# Reshaping a helical minibinder against a putative DNA glycosylase

The target was a putative 3-methyladenine DNA glycosylase from Actinomycetes: MNYATAGVAASTVVENRDVTIERLHRAEPVDAARIVLGSTLVVGDVRIRIVEVEAYGGEKDGPWPDPASHSYRGRTPRNEVMFGPAGHLYVYRSYGMHFCMNVSYGPVGVAGGVLLRAGEVLDGCATVQARRPRVTRPAEWARGPGNLGSATGVTLAENGAALFESDSPVRLEVAESDGWVSGPRVGVSTAADRPWRFWIPESPAVSAYRRSPRAMSADEQMG

The starting design was an 82-residue minibinder: MDKSQMIEIIKEMMTFYGEEGADEPVVLIEFADELFAVSGLNKEEFKQRLKESKEEMLADIKDPEKRENTIKFFDNIFKKLD

Backbone model:
């Protein structure tokens, strides 16, 4: 496989996976969010470009203490994926009704997650429409973290999925993001001045929490 | 049912589950929109989704006190939908 590194597709896939996993392993919260933003989430025949994310840190005594994170007070069976290897899917049930997806980052033992908040459906439109029969506008199919979960059909069964393994039921294909803005996270009362939400401003699929251009600056407070 | 009822119940659900943003109008609207995508304003479909949520939550709870608190919470929610 050494000569495959020189341009053969199989070698390229292996190098891209290893490079991406290493980038997430070494990432701080903002870096991890920017790696994930603009990437394509792949679940079966459904392909979704991620257009809005939020970074979440970890434990009180860790390198990125984040009172807004589920991991702030420590590891539990439900949030364990946040403390595991980078590049894994953390799925949780939001208020008992929707599944929300996160990408783990950081070293093993250090909690970190990037919440997937919104996506633009690229492929699998018939599958998504069948899952979401009441949603008639494609831009709204995966607009919001719960909507994104529903569009993909992900449940707790996919919790812990290795996003960069070719046989994983949920995969992430990293791509460069051209143009993005940042601002406060949605609904966060503690550490609310952190600009740890990132989105692609031209996308119509960005969640309903869009404010006027004046309100979108990184220095605007949410509270 | 109307939207204000749905929003109030979402706020109670988020508070019970310890979700951040229960007091933020933008968050409540976002979650209400997600639920509208499932049930619309049809009361029976909304109640069915709540029953599923209750069953899924109870399946993971073994502590008798926590189970009883969860049952009481959902009983109160269903009473409000009568």
């Amino acid at each position: 496989m050494n000569y495959a590194t020189a341009g053969v597709a199989a070698s390229t896939v292996v190098e891209n996976r290893d490079v991406t996993i290493e980038r997430l392993h070494r990432a701080e919260p903002v870096d991890a969010a920017r790696i994930v933003l603009g990437s394509t989430l792949v679940v079966g025949d459904v392909r979704i470009r991620i257009v809005e994310v939020e970074a979440y840190g970890g434990e009180k005594d860790g390198p990125w203490p984040d009172p807004a994170s589920h991991s702030y007070r420590g590891r539990t069976p439900r949030n364990e994926v946040m403390f595991g290897p980078a590049g894994h899917l953390y799925v949780y049930r939001s208020y008992g009704m929707h599944f929300c997806m996160n990408v783990s980052y950081g070293p093993v033992g250090v909690a970190g997650g990037v919440l997937l908040r919104a996506g633009e459906v690229l492929d699998g439109c018939a599958t998504v429409q069948a899952r979401r029969p009441r949603v008639t506008r494609p831009a709204e199919w995966a607009r919001g973290p719960g909507n994104l979960g529903s569009a993909t059909g992900v449940t707790l069964a996919e919790n812990g999925a290795a996003l960069f393994e070719s046989d994983s039921p949920v995969r992430l294909e990293v791509a460069e993001s051209d143009g993005w803005v940042s601002g406060p996270r949605v609904g966060v009362s503690t550490a609310a001045d952190r600009p740890w939400r990132f989105w692609i401003p031209e996308s119509p699929a960005v969640s309903a929490y869009r404010r006027s251009p004046r309100a979108m600056s990184a220095d605007e407070q949410m509270g | 049912m109307d939207k204000s009822q749905m929003i109030e119940i979402i706020k109670e659900m988020m508070t019970f589950y310890g979700e951040e943003g229960a007091d933020e109008p933008v968050v409540l609207i976002e979650f209400a929109d997600e639920l509208f995508a499932v049930s619309g304003l049809n009361k029976e479909e909304f109640k069915q989704r709540l029953k599923e949520s209750k069953e899924e939550m109870l399946a993971d709870i073994k502590d008798p006190e926590k189970r009883e608190n969860t049952i009481k919470f959902f009983d109160n929610i269903f009473k409000k939908l009568d």

The site centred on a target loop carrying Tyr95 and Gly96, flanked by the strand residues Arg93, Ser94, Met97 and His98. Around it lay a helical stretch containing Gly146, Asn147 and Ser150, a loop from Val186 to Thr190, and several more arginines. The binder met this surface with three helices and the loop between the first two.

All structures and binding effects described here were predicted by computation; none was measured. Each round mutated the best design so far and was judged against it.

## The third helix and the surroundings of target Tyr95

Round 1 introduced D60Y, which was predicted to diminish binding sharply. The binder's Asp60, on the third helix, had rested against target Arg78, whereas the tyrosine variant could not be placed reliably on the target. A small acid is a natural neighbour for arginine, so the lost charge, the added bulk or both may have been responsible.

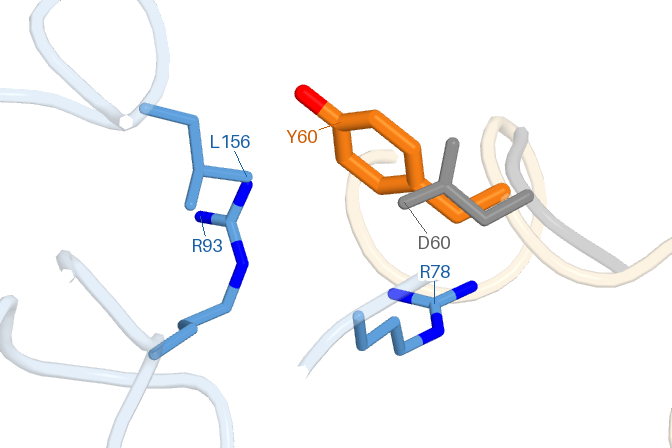
D60Y is overlaid on the earlier pose, with the old side chain in gray, the new one in orange and target Arg78, Arg93 and Leu156 in blue. Throughout, dashed lines are the polar contacts of just the one model drawn; some don't hold up in repeat predictions, and the text doesn't count them.

With E19F in round 2, computed binding went down. Glu19, in the binder's loop, had lain against target Ser94 and Tyr95 and hydrogen-bonded to the Tyr95 backbone. The variant had no dependable binding mode. Although phenylalanine can stack with tyrosine, this position appeared to need polar interactions that a plain ring cannot supply.

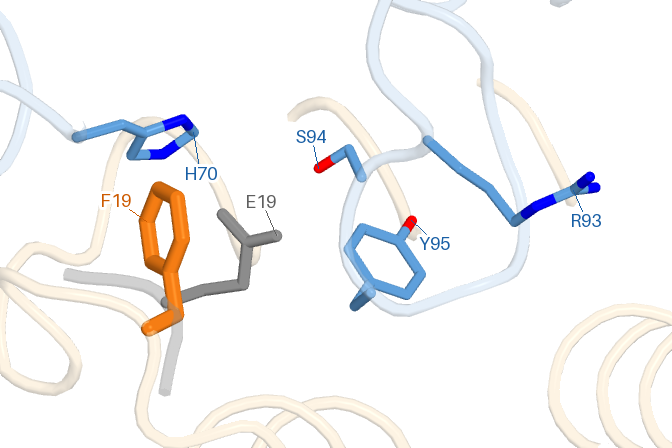
E19F is superimposed on the earlier pose beside target His70, Arg93, Ser94 and Tyr95.

Round 3 tested F31H, and computed binding stayed about level. Phe31, on the binder's second helix, had packed against target Tyr95. The smaller, more polar histidine found no consistent partner, and the binder adopted a different pose, so the tie did not show that the two rings did the same job. The starting design was retained.

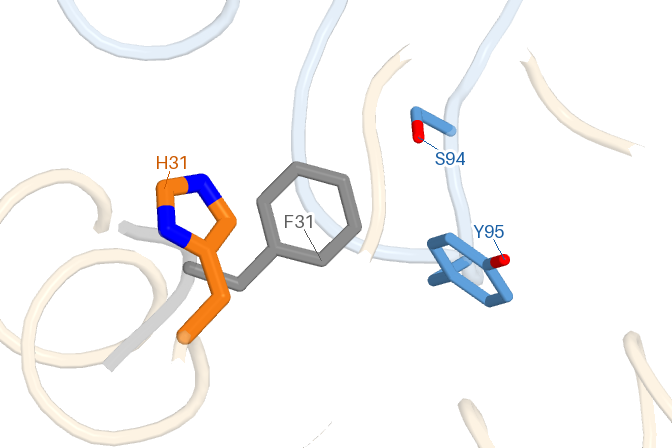
F31H is shown with target Ser94 and Tyr95.

The pair E20D and E56S, in round 4, was predicted to diminish binding. The binder's loop residue Glu20 had hydrogen-bonded to the backbone of target Ser189, while Glu56 on its third helix had formed a salt bridge with target Arg93. No trustworthy pose emerged afterwards. Aspartate shortens the reach of one acid and serine removes the other, and either could have caused the loss.

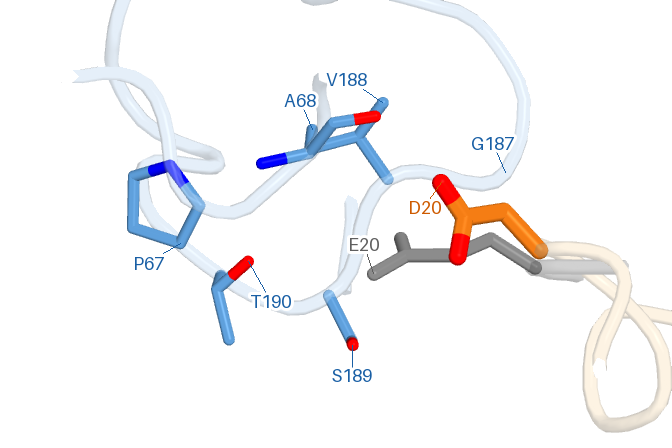
E20D is laid onto the earlier pose near target Pro67, Ala68 and Gly187 through Thr190.

## The second helix and the polar rim

Round 5 combined V26E and V38D, both on the second helix, and computed binding went up. The binder's Glu26 lay against target Tyr209, as the valine had. Its Asp38 kept a backbone hydrogen bond to target Arg134 and added a salt bridge to Arg132. Elsewhere, binder Phe31 gained contact with target Ser94, and binder Glu34 reached target Gly144 and hydrogen-bonded to the Asn147 backbone.

An acid beside this arginine-rich rim was a plausible source of the gain, although neither mutation was tested alone. Both were carried forward in the new best design so far.

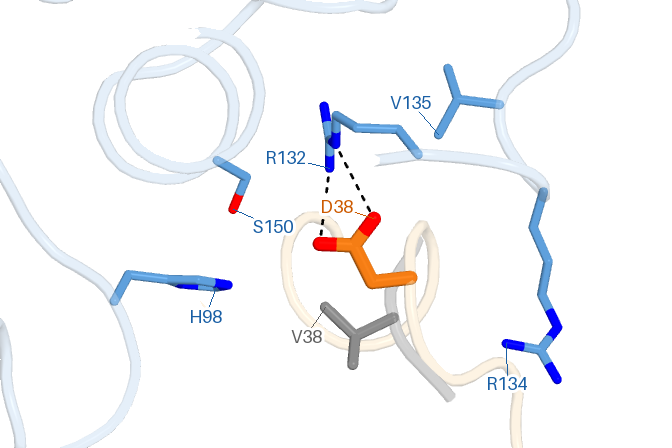
V38D is shown among target His98, Arg132, Arg134, Val135 and Ser150.

## The first helix, its loop and the central contact

E19F returned in round 6 and was again predicted to diminish binding. In this background, the binder's Glu19 had formed a salt bridge with target Arg78 while touching Tyr95. Phenylalanine left the binder's placement uncertain. The glutamate's polar partner had changed since round 2, but both results suggested that its carboxylate was useful.

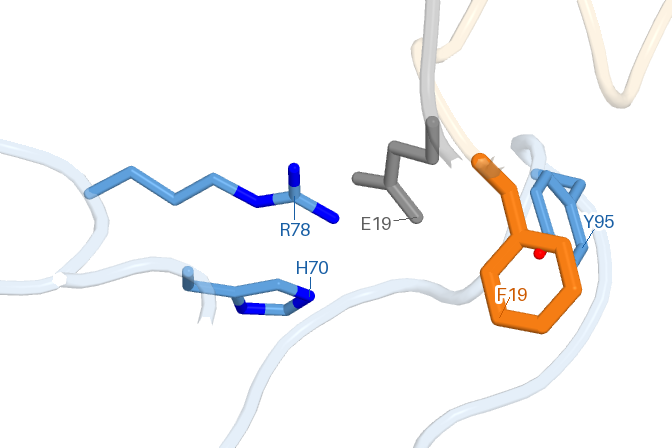
E19F is overlaid on the earlier pose with target His70, Arg78 and Tyr95.

When round 7 revisited F31H, computed binding fell. The binder's Phe31 had by now been nestled against target Ser94, Tyr95 and Met97, but His31 touched Gly187 instead as the pose shifted. Binder Ile10 and Phe36 picked up target Met97, while the salt bridge from binder Glu30 to target Arg117 disappeared, along with loop contacts to target Tyr95 and Ser189. The new packing apparently failed to repay those losses.

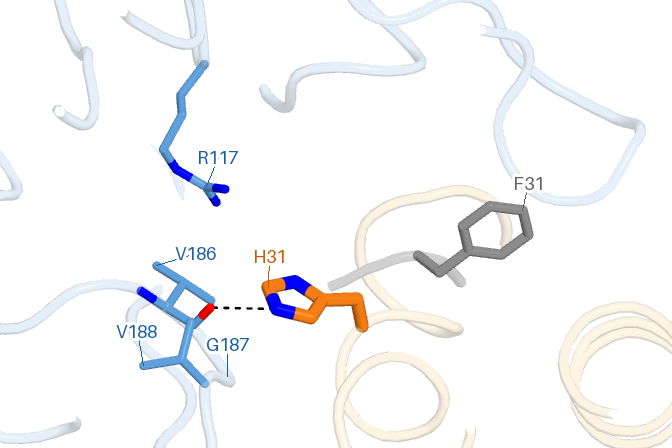
F31H is shown with the old binder laid onto the new pose, near target Arg117 and Val186 through Val188.

In round 8, M13N sent computed binding steeply down. Met13, on the binder's first helix, had only grazed target Tyr95, yet the asparagine variant had no convincing pose. So light a contact did not explain so large an effect.

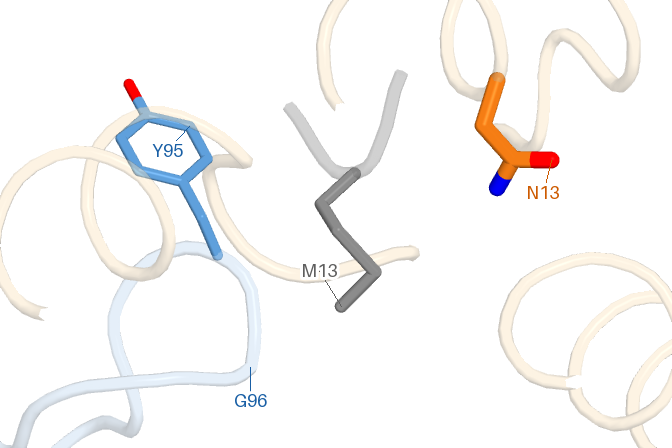
M13N is superimposed on the earlier pose beside target Tyr95 and Gly96.

Round 9 made E20A, which was predicted to diminish binding. The binder's Glu20 had hydrogen-bonded to the backbone of target Ser189 and Thr190, and with alanine the complex could not be modelled with confidence. Exposed backbone amides are good partners for a carboxylate, and a methyl group probably left that loop untethered.

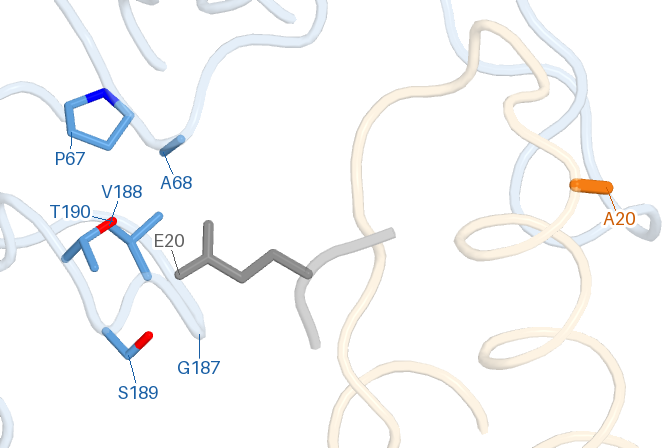
E20A is laid onto the earlier pose beside target Pro67, Ala68 and Gly187 through Thr190.

## Around target Asn147, Arg132 and Met97

Round 10 reversed a charge with E34K, and computed binding went down. Glu34, on the binder's second helix, had fitted against target Gly144, Gly146 and Asn147, hydrogen-bonding to the backbone of the latter two. Lys34 merely touched Asn147, and the bridge from binder Glu30 to target Arg117 was also lost. Backbone amides near the start of a helix generally welcome negative charge, which would explain the preference.

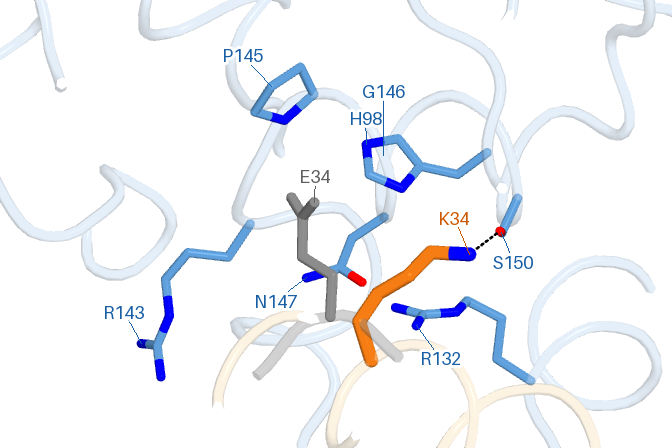
E34K is shown with target residues including Arg132, Arg143, Gly146 and Asn147.

E34D and L50I, made together in round 11, were predicted to diminish binding. The binder's Asp34 formed a salt bridge with target Arg132 and a hydrogen bond to Asn147, but gave up the bonds to the target backbone. On the third helix, Ile50 only brushed target Met97, where leucine had packed. Shorter reach at 34 or altered branching at 50 could each have cost more than the new bridge returned.

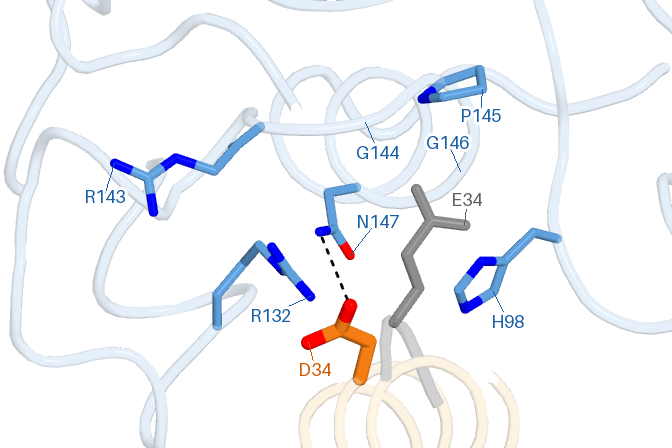
E34D is shown with target His98, Arg132 and Arg143 through Asn147.

After D38Y in round 12, computed binding was essentially unchanged. The binder's Tyr38 lost the salt bridge to target Arg132, kept the backbone bond to Arg134 and leaned on Ser150. Binder Ile10 gained contact with target Tyr95, while binder Phe31 and Glu34 lost some of theirs. New packing may have offset the missing charge. Asp38 stayed in the design.

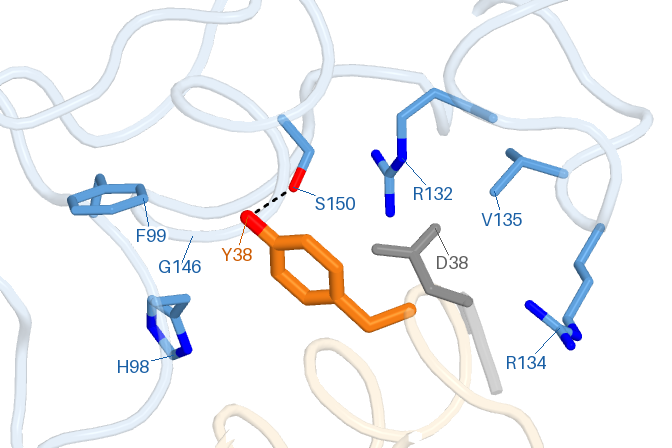
D38Y is shown with target residues including His98, Arg132, Arg134 and Ser150.

Round 13 paired M13D with F31N, and computed binding dropped a long way. The binder's Met13 had lightly touched target Tyr95, and its Phe31 had covered Ser94, Tyr95 and Met97. No reliable pose remained. Two small polar side chains probably suited this partly hydrophobic patch poorly, though their effects could not be separated.

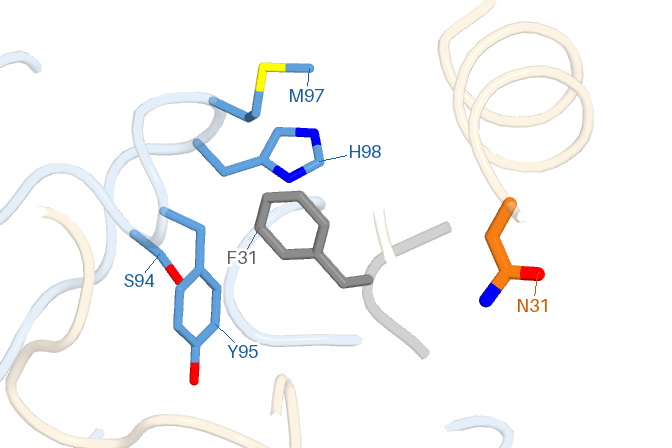
F31N is overlaid on the earlier pose with target Ser94, Tyr95, Met97 and His98.

In round 14, D38Q with E56D was predicted to diminish binding. The binder's Gln38 hydrogen-bonded to target Ser150 but released Arg132 and Arg134, and its neighbour Glu34 lost part of its hold on target Gly146 and Asn147. Binder Asp56 preserved the salt bridge to target Arg93. The contacts pointed toward position 38, without ruling out a cost from the shorter acid at 56.

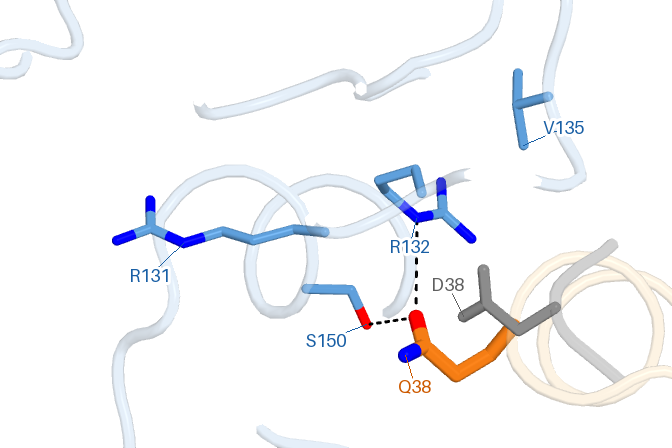
D38Q is shown near target Arg131, Arg132, Val135 and Ser150.

## The helices flanking target Tyr95

Round 15 joined I29E to F31H, and computed binding went up. Binder position 29 had no persistent target contact as either isoleucine or glutamate. His31 packed against target Tyr95 alone, a smaller footprint than phenylalanine's. Meanwhile, binder Ile10 reached Tyr95, and binder Glu19 gained packing and a hydrogen bond with target Ser94.

This variant differed from that of round 7 only by I29E, so the glutamate helped when His31 was present. It may have acted through overall charge or the seating of the helix, since no direct contact accounted for it. Both mutations entered the best design so far.

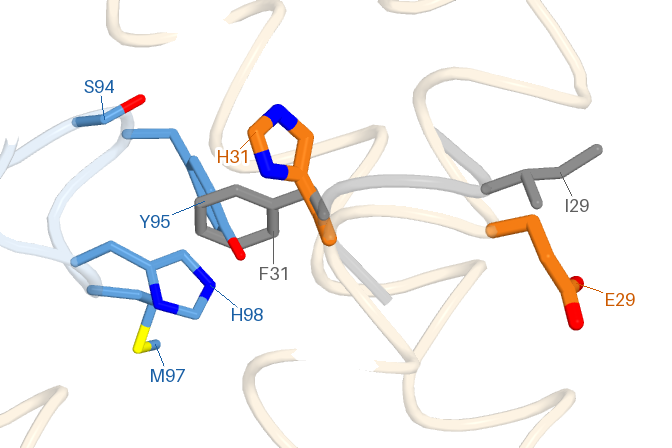
F31H and I29E are shown with target Ser94, Tyr95, Met97 and His98.

Round 16 repeated M13N, which was now predicted to boost binding greatly. The binder's Asn13 lay against target Tyr95, as Met13 had. Binder His31 gained a backbone hydrogen bond to that tyrosine, and binder Asp38 a hydrogen bond to target His98. Contacts from binder Leu35 to Tyr95 and from binder Phe46 to target Met97 were lost.

The mutation was kept. Only I29E and F31H distinguished this variant from the one in round 8, so the effect of asparagine depended on that background. Perhaps the smaller residue let the helices settle around Tyr95 once position 31 had also shrunk.

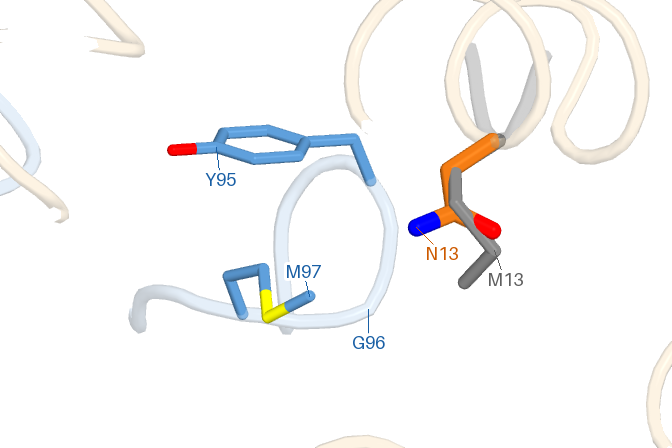
M13N is shown beside target Tyr95, Gly96 and Met97.

## The edge beside target Arg134

With S39G in round 17, computed binding went down sharply. Serine and glycine at this second-helix position both skimmed target Arg134, but the pose shifted. Binder Asn13, Tyr17 and Glu19 lost interactions with target Tyr95, Gly96 and Ser94, respectively, while binder Met6, Glu20 and Leu28 found new contacts. Glycine may have loosened the helix, an indirect effect that would fit changes so far from the mutation. Ser39 was retained.

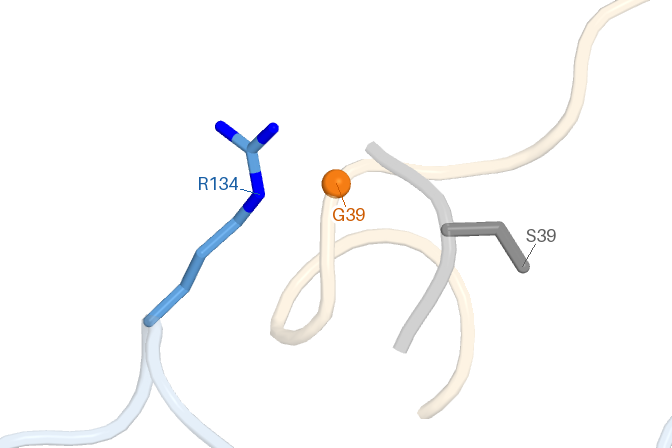
S39G is shown next to target Arg134.

## The whole interface

The best design overall came from round 16. It carried M13N, V26E, I29E, F31H and V38D, and its computed binding was far above that of the starting design.

Its sequence was: MDKSQMIEIIKENMTFYGEEGADEPEVLEEHADELFADSGLNKEEFKQRLKESKEEMLADIKDPEKRENTIKFFDNIFKKLD

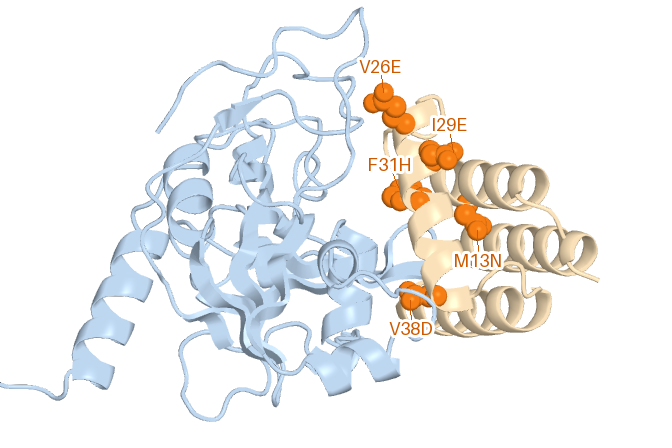
The final complex is shown with the target in pale blue, the binder in pale orange and the side chains changed from the start as orange spheres.

The predictions favored a binder that enclosed target Tyr95 with Ile10, Asn13, Met14, Tyr17 and His31, and covered target Met97 with the hydrophobic Leu35 and Leu50, helped by Arg49. Around that centre they favored acids. Binder glutamates at 19, 20 and 34 reached the target backbone at Tyr95, Ser189 and Gly146–Asn147, respectively. Binder Glu30 paired with target Arg117, Asp38 with Arg132, and Glu52 and Glu56 with Arg93. Position 38 also tolerated tyrosine.

The changes to avoid, by these predictions, were nonpolar replacements for the loop glutamates, a positive charge at 34, tyrosine for the acid at 60 and glycine at 39. Shortening glutamates to aspartate also fared poorly, though it was only tried alongside other mutations. Polar residues near target Tyr95 were favored only in the right company: His31 together with Glu29, and Asn13 once both were in place.